A minibinder for the BolA-like protein IbaG/YrbA

The surface covered by this binder was made up of a helical face, a neighbouring strand and the loops beside them, mixing charged and polar side chains with a hydrophobic patch. It belonged to the acid stress-induced BolA-like protein IbaG/YrbA of Pleionea mediterranea. All structures and binding changes described here came from computation, with nothing measured in the laboratory.

Target sequence: MAPEEIKQILEQAFDGADVAADGDGSHFKVRLVSETFDGLRPVKKQQMVYQVLNDHIKSGAIHALSIETYTPQEWEKASKLQLG

Starting binder, 93 residues: GPPPEVTELFRIRVKNKKGYEVTVEQELTFPPVEGETQKELRELIDKQVEEIALRHMKNGEPTEEIKKKIQKEVKKLFKVVKPMIKEVAKQEQ

Computed backbone of the complex, before any changes:
Amino acid sequence: MAPEEIKQILEQAFDGADVAADGDGSHFKVRLVSETFDGLRPVKKQQMVYQVLNDHIKSGAIHALSIETYTPQEWEKASKLQLG
Amino acid sequence: GPPPEVTELFRIRVKNKKGYEVTVEQELTFPPVEGETQKELRELIDKQVEEIALRHMKNGEPTEEIKKKIQKEVKKLFKVVKPMIKEVAKQEQ
Repeated sequence: MAPEEIKQILEQAFDGADVAADGDGSHFKVRLVSETFDGLRPVKKQQMVYQVLNDHIKSGAIHALSIETYTPQEWEKASKLQLG
Repeated sequence: GPPPEVTELFRIRVKNKKGYEVTVEQELTFPPVEGETQKELRELIDKQVEEIALRHMKNGEPTEEIKKKIQKEVKKLFKVVKPMIKEVAKQEQ
């Protein structure tokens, strides 16, 4: 499974979200920025994303997955720290 | 630095509608999380393991082959769960 396929699935599931996906064929890393995460507990945010990808995880198309979740406000702060 | 990781044994007993039962055991080493978060993760893991076990057992007695299939899929689940816990712990920091 290619990172672009994961990106497209998540973009379709989270309308208006900013999605980045990368991977080396054994580990996939996803960053998802969405207003839907506002006020949610960290486990709930992770569950929402895993639920969308669950069938691909069960089939073995995704072996290992790391998901970063942000609200747009959180991402604005985090991305500025990365540029500094 | 981050606190040392802890190792927890997850032991889940799952009974199907006919009364047959499996016990699934899996260890996981992960960074510590706050108590409410630990409860949430435990509930999530218990539900996922239950789903796996029930799907393989259906309404039958679990053979040794069925138990092996359950354990194999549970190991795959825990490979997914460990990075999730790491990310959650990072957000609590």

The binder lay against the target with two helices. From the first, Glu36, Thr37 and Glu40 gathered around the target's Arg41, while Leu41 and Leu44 rested on its Val43 and Gln47. From the second, Val80 and Met84 met the target's Tyr50, and Glu87, Lys90 and Gln91 reached the strand at Glu68 and Thr69. Each round made one or two swaps in the best binder so far, called the template, and compared the result with it.

Round 1 changed glutamate 36 to aspartate and arginine 55 to tyrosine, and predicted binding was greatly reduced. Glu36 had formed a salt bridge with the target's Arg41, and Arg55 had sat near the similarly charged Lys58. The variant could not be placed reliably on the target. Aspartate keeps the charge but has a shorter reach, which may have mattered, although either swap could have been responsible.

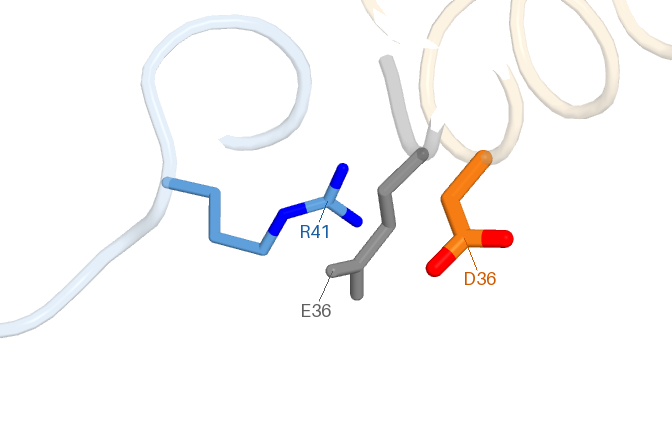
Glutamate 36 to aspartate beside the target's Arg41, with the old side chain in gray, the new one in orange and target residues in blue. The close-ups each come from a single predicted structure, whose polar contacts are dashed; the text counts only contacts that most of the models share.

Round 2 swapped threonine 37 to valine and valine 80 to isoleucine, and the design ranked worse. Valine lacks threonine's hydroxyl, and the hydrogen bond to the target's Arg41 disappeared. Ile80 kept contact with Tyr50 and Ile57 and reached Ala64 and Leu65, but lost a backbone hydrogen bond to Tyr50. The added packing perhaps failed to offset these polar losses.

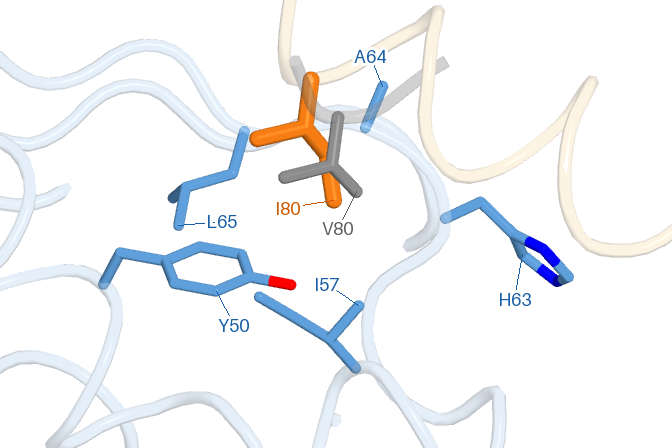
Valine 80 to isoleucine among the target's Tyr50, Ile57, His63, Ala64 and Leu65.

In round 3, glutamine 48 to phenylalanine and glutamate 87 to tyrosine improved predicted binding. Position 48 made no consistent contact before or after. Glu87 had lain against the target's Gln46 and Glu68, putting like charges together. Tyr87 kept that packing without the charge and hydrogen-bonded to the backbone of Thr69, which probably helped, though it was not tested alone. The binder's Pro83 settled against Leu65 and Ser66, while Lys90 lost its salt bridge and Gln91 its bonds to Lys45 and the Thr69 backbone. Both swaps entered the template.

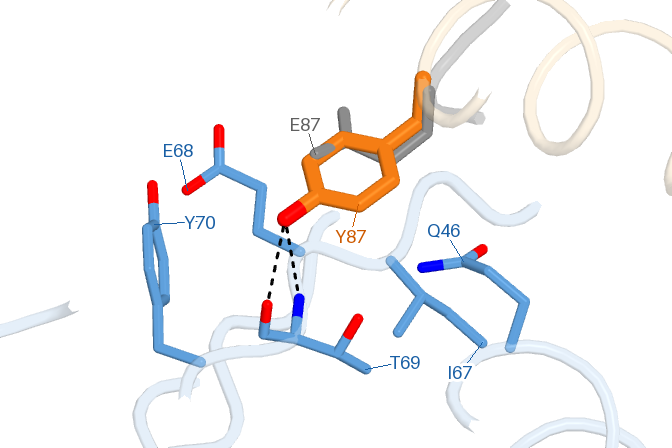
Glutamate 87 to tyrosine near the target's Gln46, Ile67, Glu68, Thr69 and Tyr70.

Round 4 changed only glutamate 40 to glutamine, and predicted affinity fell sharply. Glu40 had packed against the target's Arg41 and Val43 and formed a salt bridge with the arginine. With glutamine, no dependable bound arrangement emerged. Since the two side chains are almost the same size, the missing negative charge was the likely cause.

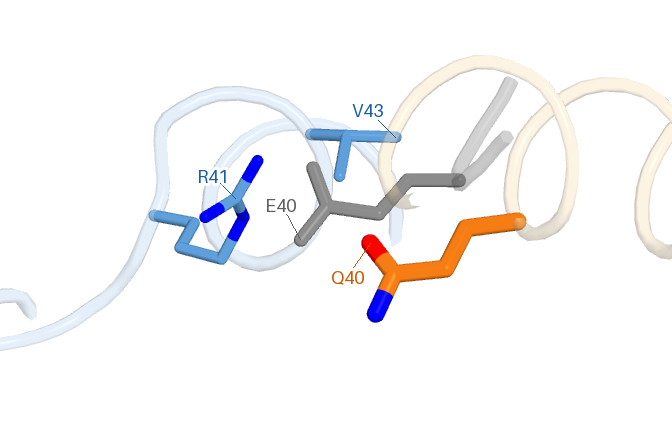
Glutamate 40 to glutamine beside the target's Arg41 and Val43.

Round 5 paired lysine 76 to arginine with proline 83 to glycine, leaving predicted binding essentially unchanged. Lys76 had only grazed the target's Lys58, whereas Arg76 hydrogen-bonded to the backbone of Ile57 and Lys58. Glycine, having no side chain, gave up proline's contacts with Leu65 and Ser66. Gain and loss may have cancelled, or both may have been minor. Neither swap was kept.

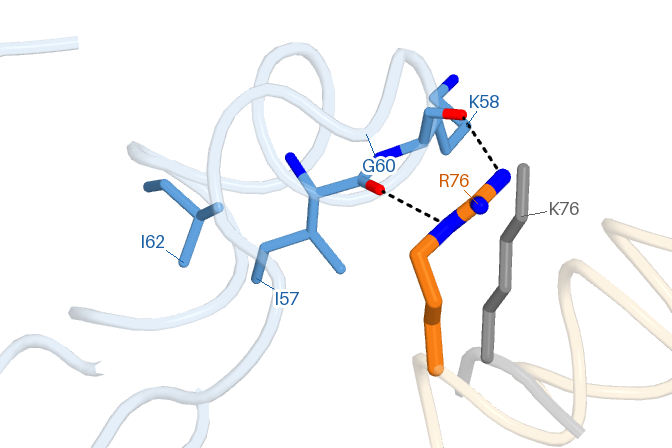
Lysine 76 to arginine near the target's Ile57, Lys58, Gly60 and Ile62.

With glutamate 36 to threonine and proline 83 to glycine, round 6 was far less likely to bind, by the model. In the template, Glu36 lay against the target's Arg41 and Pro83 against Leu65 and Ser66, but the variant's position was uncertain. Gly83 had been tolerated in round 5, so suspicion fell on the short, uncharged Thr36, although Arg76 might have masked a cost of glycine earlier.

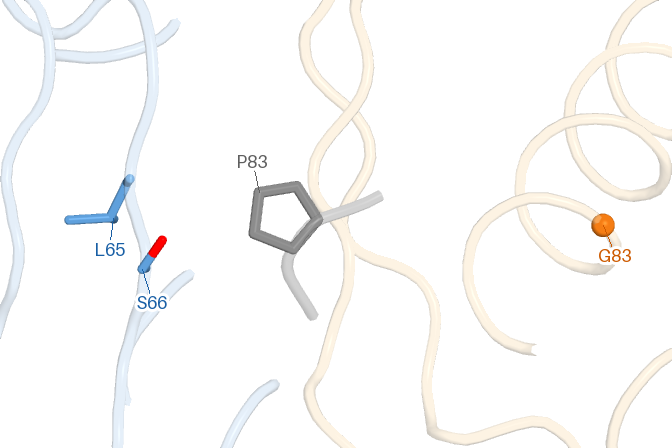
Proline 83 to glycine by the target's Leu65 and Ser66, with the variant overlaid on the template's pose.

Round 7, glutamate 73 to aspartate, ranked about level with the template and was not adopted. Both side chains merely brushed the target's Lys58, so shortening this peripheral acid apparently disturbed little.

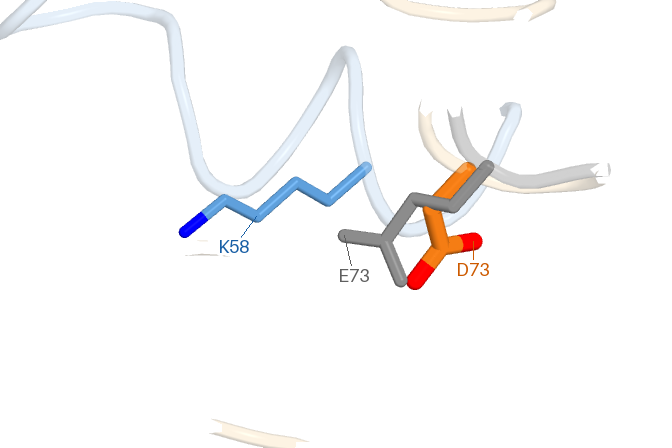
Glutamate 73 to aspartate near the target's Lys58.

Round 8 swapped glutamate 36 to proline and glutamate 40 to valine, and the design was predicted to bind much worse. Both acids beside the target's Arg41 were gone, and no convincing complex was found. Losing the Glu40 salt bridge could have been enough, judging by round 4, and proline may also have strained the helix.

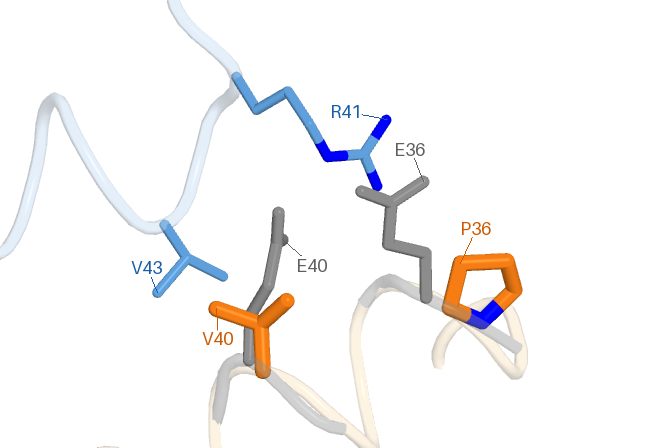
Glutamate 40 to valine and glutamate 36 to proline by the target's Arg41 and Val43, with the variant overlaid on the template's pose.

In round 9, glutamate 36 to threonine and leucine 44 to methionine caused a steep drop in predicted affinity. Glu36 had rested on the target's Arg41 and Leu44 on Gln47, and the variant had no trustworthy placement. Methionine is a fairly conservative replacement for leucine, so the parallel with round 6 pointed toward Thr36 without clearing Met44.

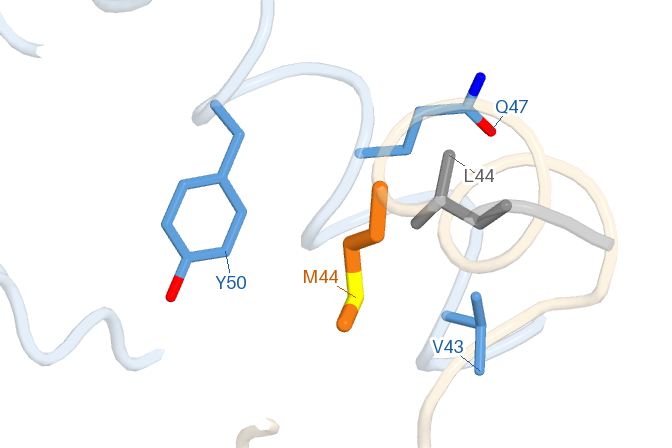
Leucine 44 to methionine near the target's Val43, Gln47 and Tyr50, with the variant overlaid on the template's pose.

Round 10 changed glutamate 40 to tyrosine and ranked far worse. The ring still packed against the target's Val43, but the contact and salt bridge with Arg41 were lost. The binder shifted, breaking Thr37's hydrogen bond to Arg41 and pulling Pro83 off Leu65 and Ser66. As with glutamine and valine, a neutral side chain seemed unable to replace the acid.

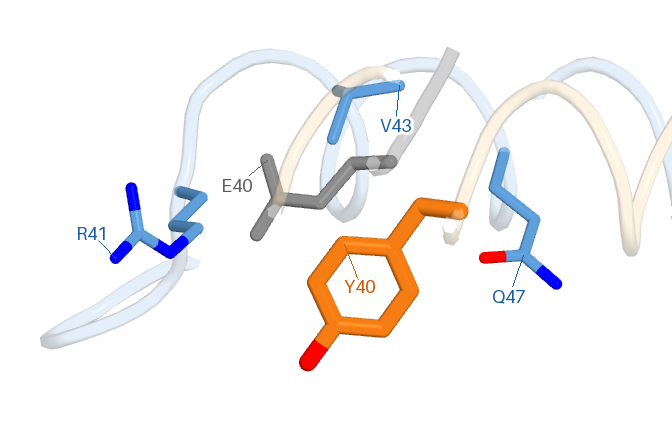
Glutamate 40 to tyrosine near the target's Arg41, Val43 and Gln47.

Round 11 combined leucine 44 to histidine with lysine 47 to leucine, and predicted binding was severely reduced. The binder's Leu44 had packed on the target's Gln47, while its Lys47 had only skimmed Gln47 and Gln51. The variant could not be docked with any certainty. A polar ring may have fitted poorly in leucine's place, but the two effects could not be separated.

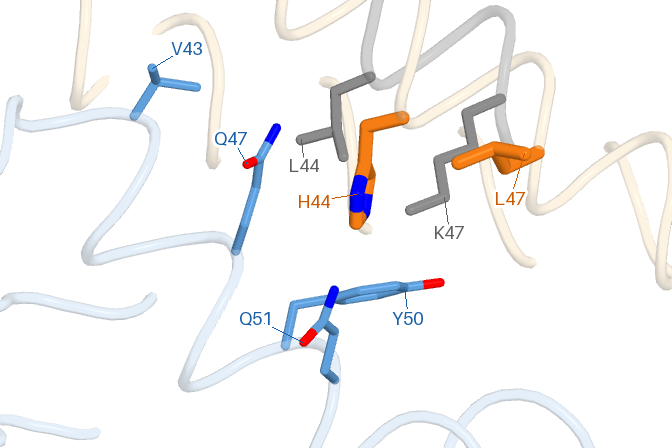
Leucine 44 to histidine and lysine 47 to leucine opposite the target's Val43, Gln47, Tyr50 and Gln51.

In round 12, valine 80 to phenylalanine raised predicted affinity. Valine had reached the target's Tyr50 and Ile57. The larger ring kept these contacts and extended to Ile62, His63, Ala64 and Leu65, although the binder's Pro83 no longer touched Leu65. Phenylalanine appeared to fill a largely hydrophobic hollow that valine had left partly empty, and it joined the template.

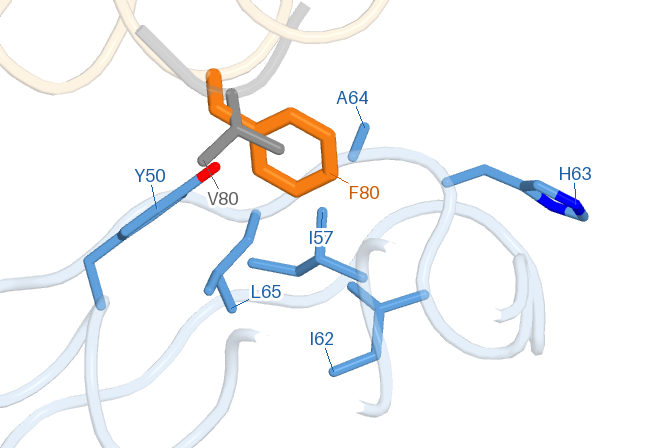
Valine 80 to phenylalanine among the target's Tyr50, Ile57, Ile62, His63, Ala64 and Leu65.

Round 13 swapped proline 83 to asparagine and tyrosine 87 to glutamine, and the design was predicted to bind better. Asn83 exchanged proline's packing on the target's Ser66 for a hydrogen bond to the Leu65 backbone. Gln87 gave up tyrosine's contacts with Gln46, Glu68 and Thr69, instead hydrogen-bonding to Ser66 and packing on Ile67. The binder's Gln91 regained its bonds to Lys45 and the Thr69 backbone, while Phe48 lost a contact it had by then made with Tyr50. Amides can both donate and accept hydrogen bonds, which plausibly suited this exposed strand. The swaps were carried forward together, their separate contributions unknown.

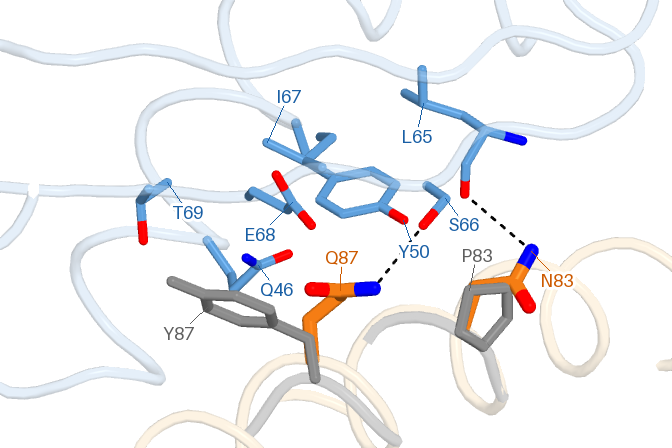
Tyrosine 87 to glutamine and proline 83 to asparagine near the target's Gln46, Tyr50 and the strand from Leu65 to Thr69.

Round 14, lysine 76 to histidine, made no real difference to predicted binding. Lys76 had no lasting target contact in this template, and histidine only grazed Ile57, Ile62 and His63. As in round 5, the position seemed tolerant, and lysine stayed.

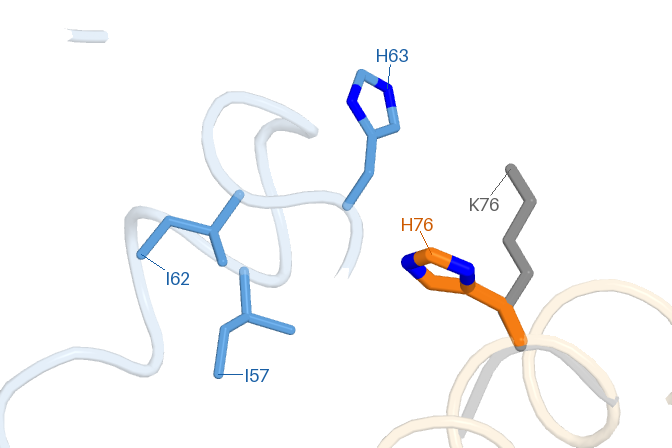
Lysine 76 to histidine near the target's Ile57, Ile62 and His63.

Round 15 changed leucine 44 to lysine and phenylalanine 80 to isoleucine, making the design much less likely to bind, by the model. Lys44 scarcely reached the target's Gln47, and Ile80 retained only Tyr50 from the hollow that phenylalanine had filled. The binder's Glu40 also lost its packing on Arg41 and Val43. New contacts from Thr37, Val88 and Glu92 did not compensate. Both swaps reduced packing, so both may have contributed.

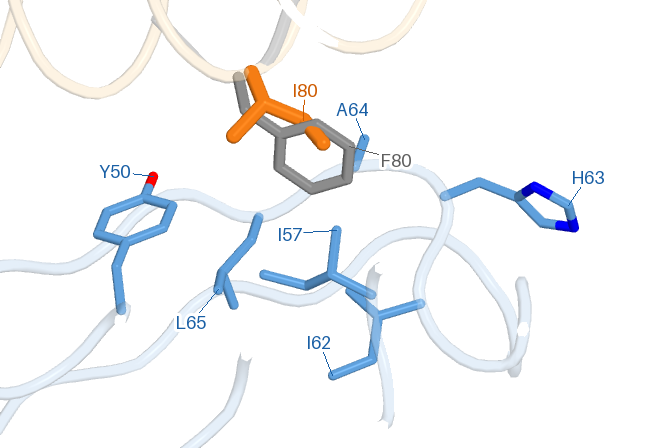
Phenylalanine 80 to isoleucine among the target's Tyr50, Ile57, Ile62, His63, Ala64 and Leu65.

In round 16, methionine 84 to alanine reduced predicted binding. Methionine had spanned the target's Gln46 and Tyr50, but alanine reached only Gln46. The binder's Phe48 moved against Gln47, Tyr50 and Gln51, while Phe80 lost Ile57 and Ile62, and Glu51 lost a salt bridge with Lys58. The long side chain probably both covered Tyr50 and helped keep Phe80 seated.

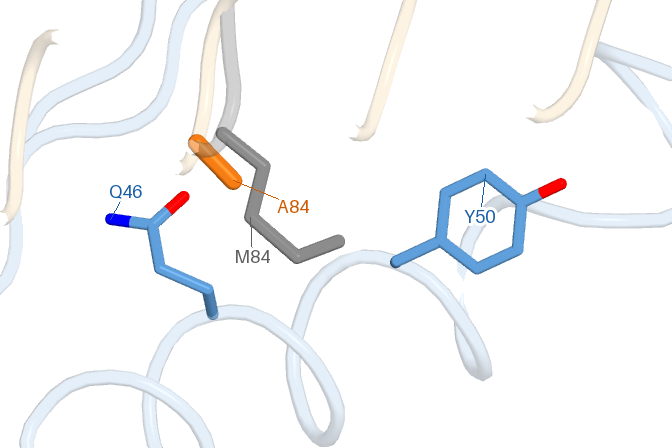
Methionine 84 to alanine beside the target's Gln46 and Tyr50.

The best design overall was therefore the template from round 13, which differed from the start at Phe48, Phe80, Asn83 and Gln87. It ranked far better than the starting binder, and its interface was predicted with confidence.

Final binder: GPPPEVTELFRIRVKNKKGYEVTVEQELTFPPVEGETQKELRELIDKFVEEIALRHMKNGEPTEEIKKKIQKEVKKLFKFVKNMIKQVAKQEQ

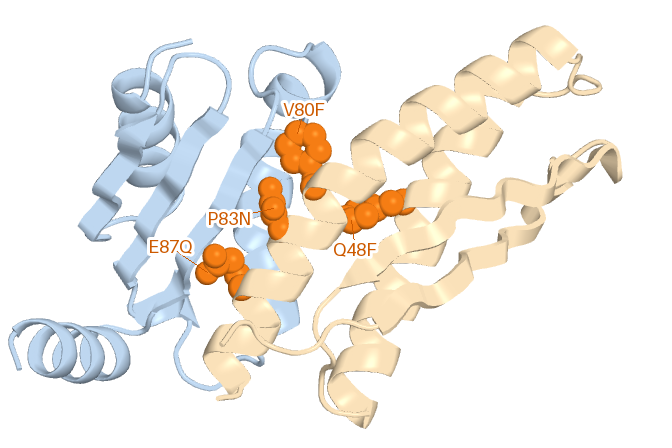
The whole final complex, with the target in pale blue, the binder in pale orange and side chains that differ from the start as orange spheres.

The predictions favored a binder that held three parts of this target. At the target's Arg41, they favored glutamate at binder position 40, supported by Glu36 and Thr37, with Leu41 and Leu44 packing nearby on Val43 and Gln47. Every variant that altered position 36, 37 or 44 ranked worse, though always alongside another swap. Around the target's Tyr50, they favored a large aromatic side chain at 80 and a long hydrophobic one at 84. Along the target's strand, they favored amides at 83, 87 and 91 for hydrogen bonds to Leu65, Ser66 and Thr69, with Val88 resting nearby on Pro42 and Val43. Positions 73 and 76 appeared to matter little, and the value of Phe48 remained unresolved. The changes to avoid, by the model, were neutralizing position 40, shrinking 80 or 84 and, less certainly, disturbing Glu36 or Leu44 or placing an acid at 87 next to the target's Glu68.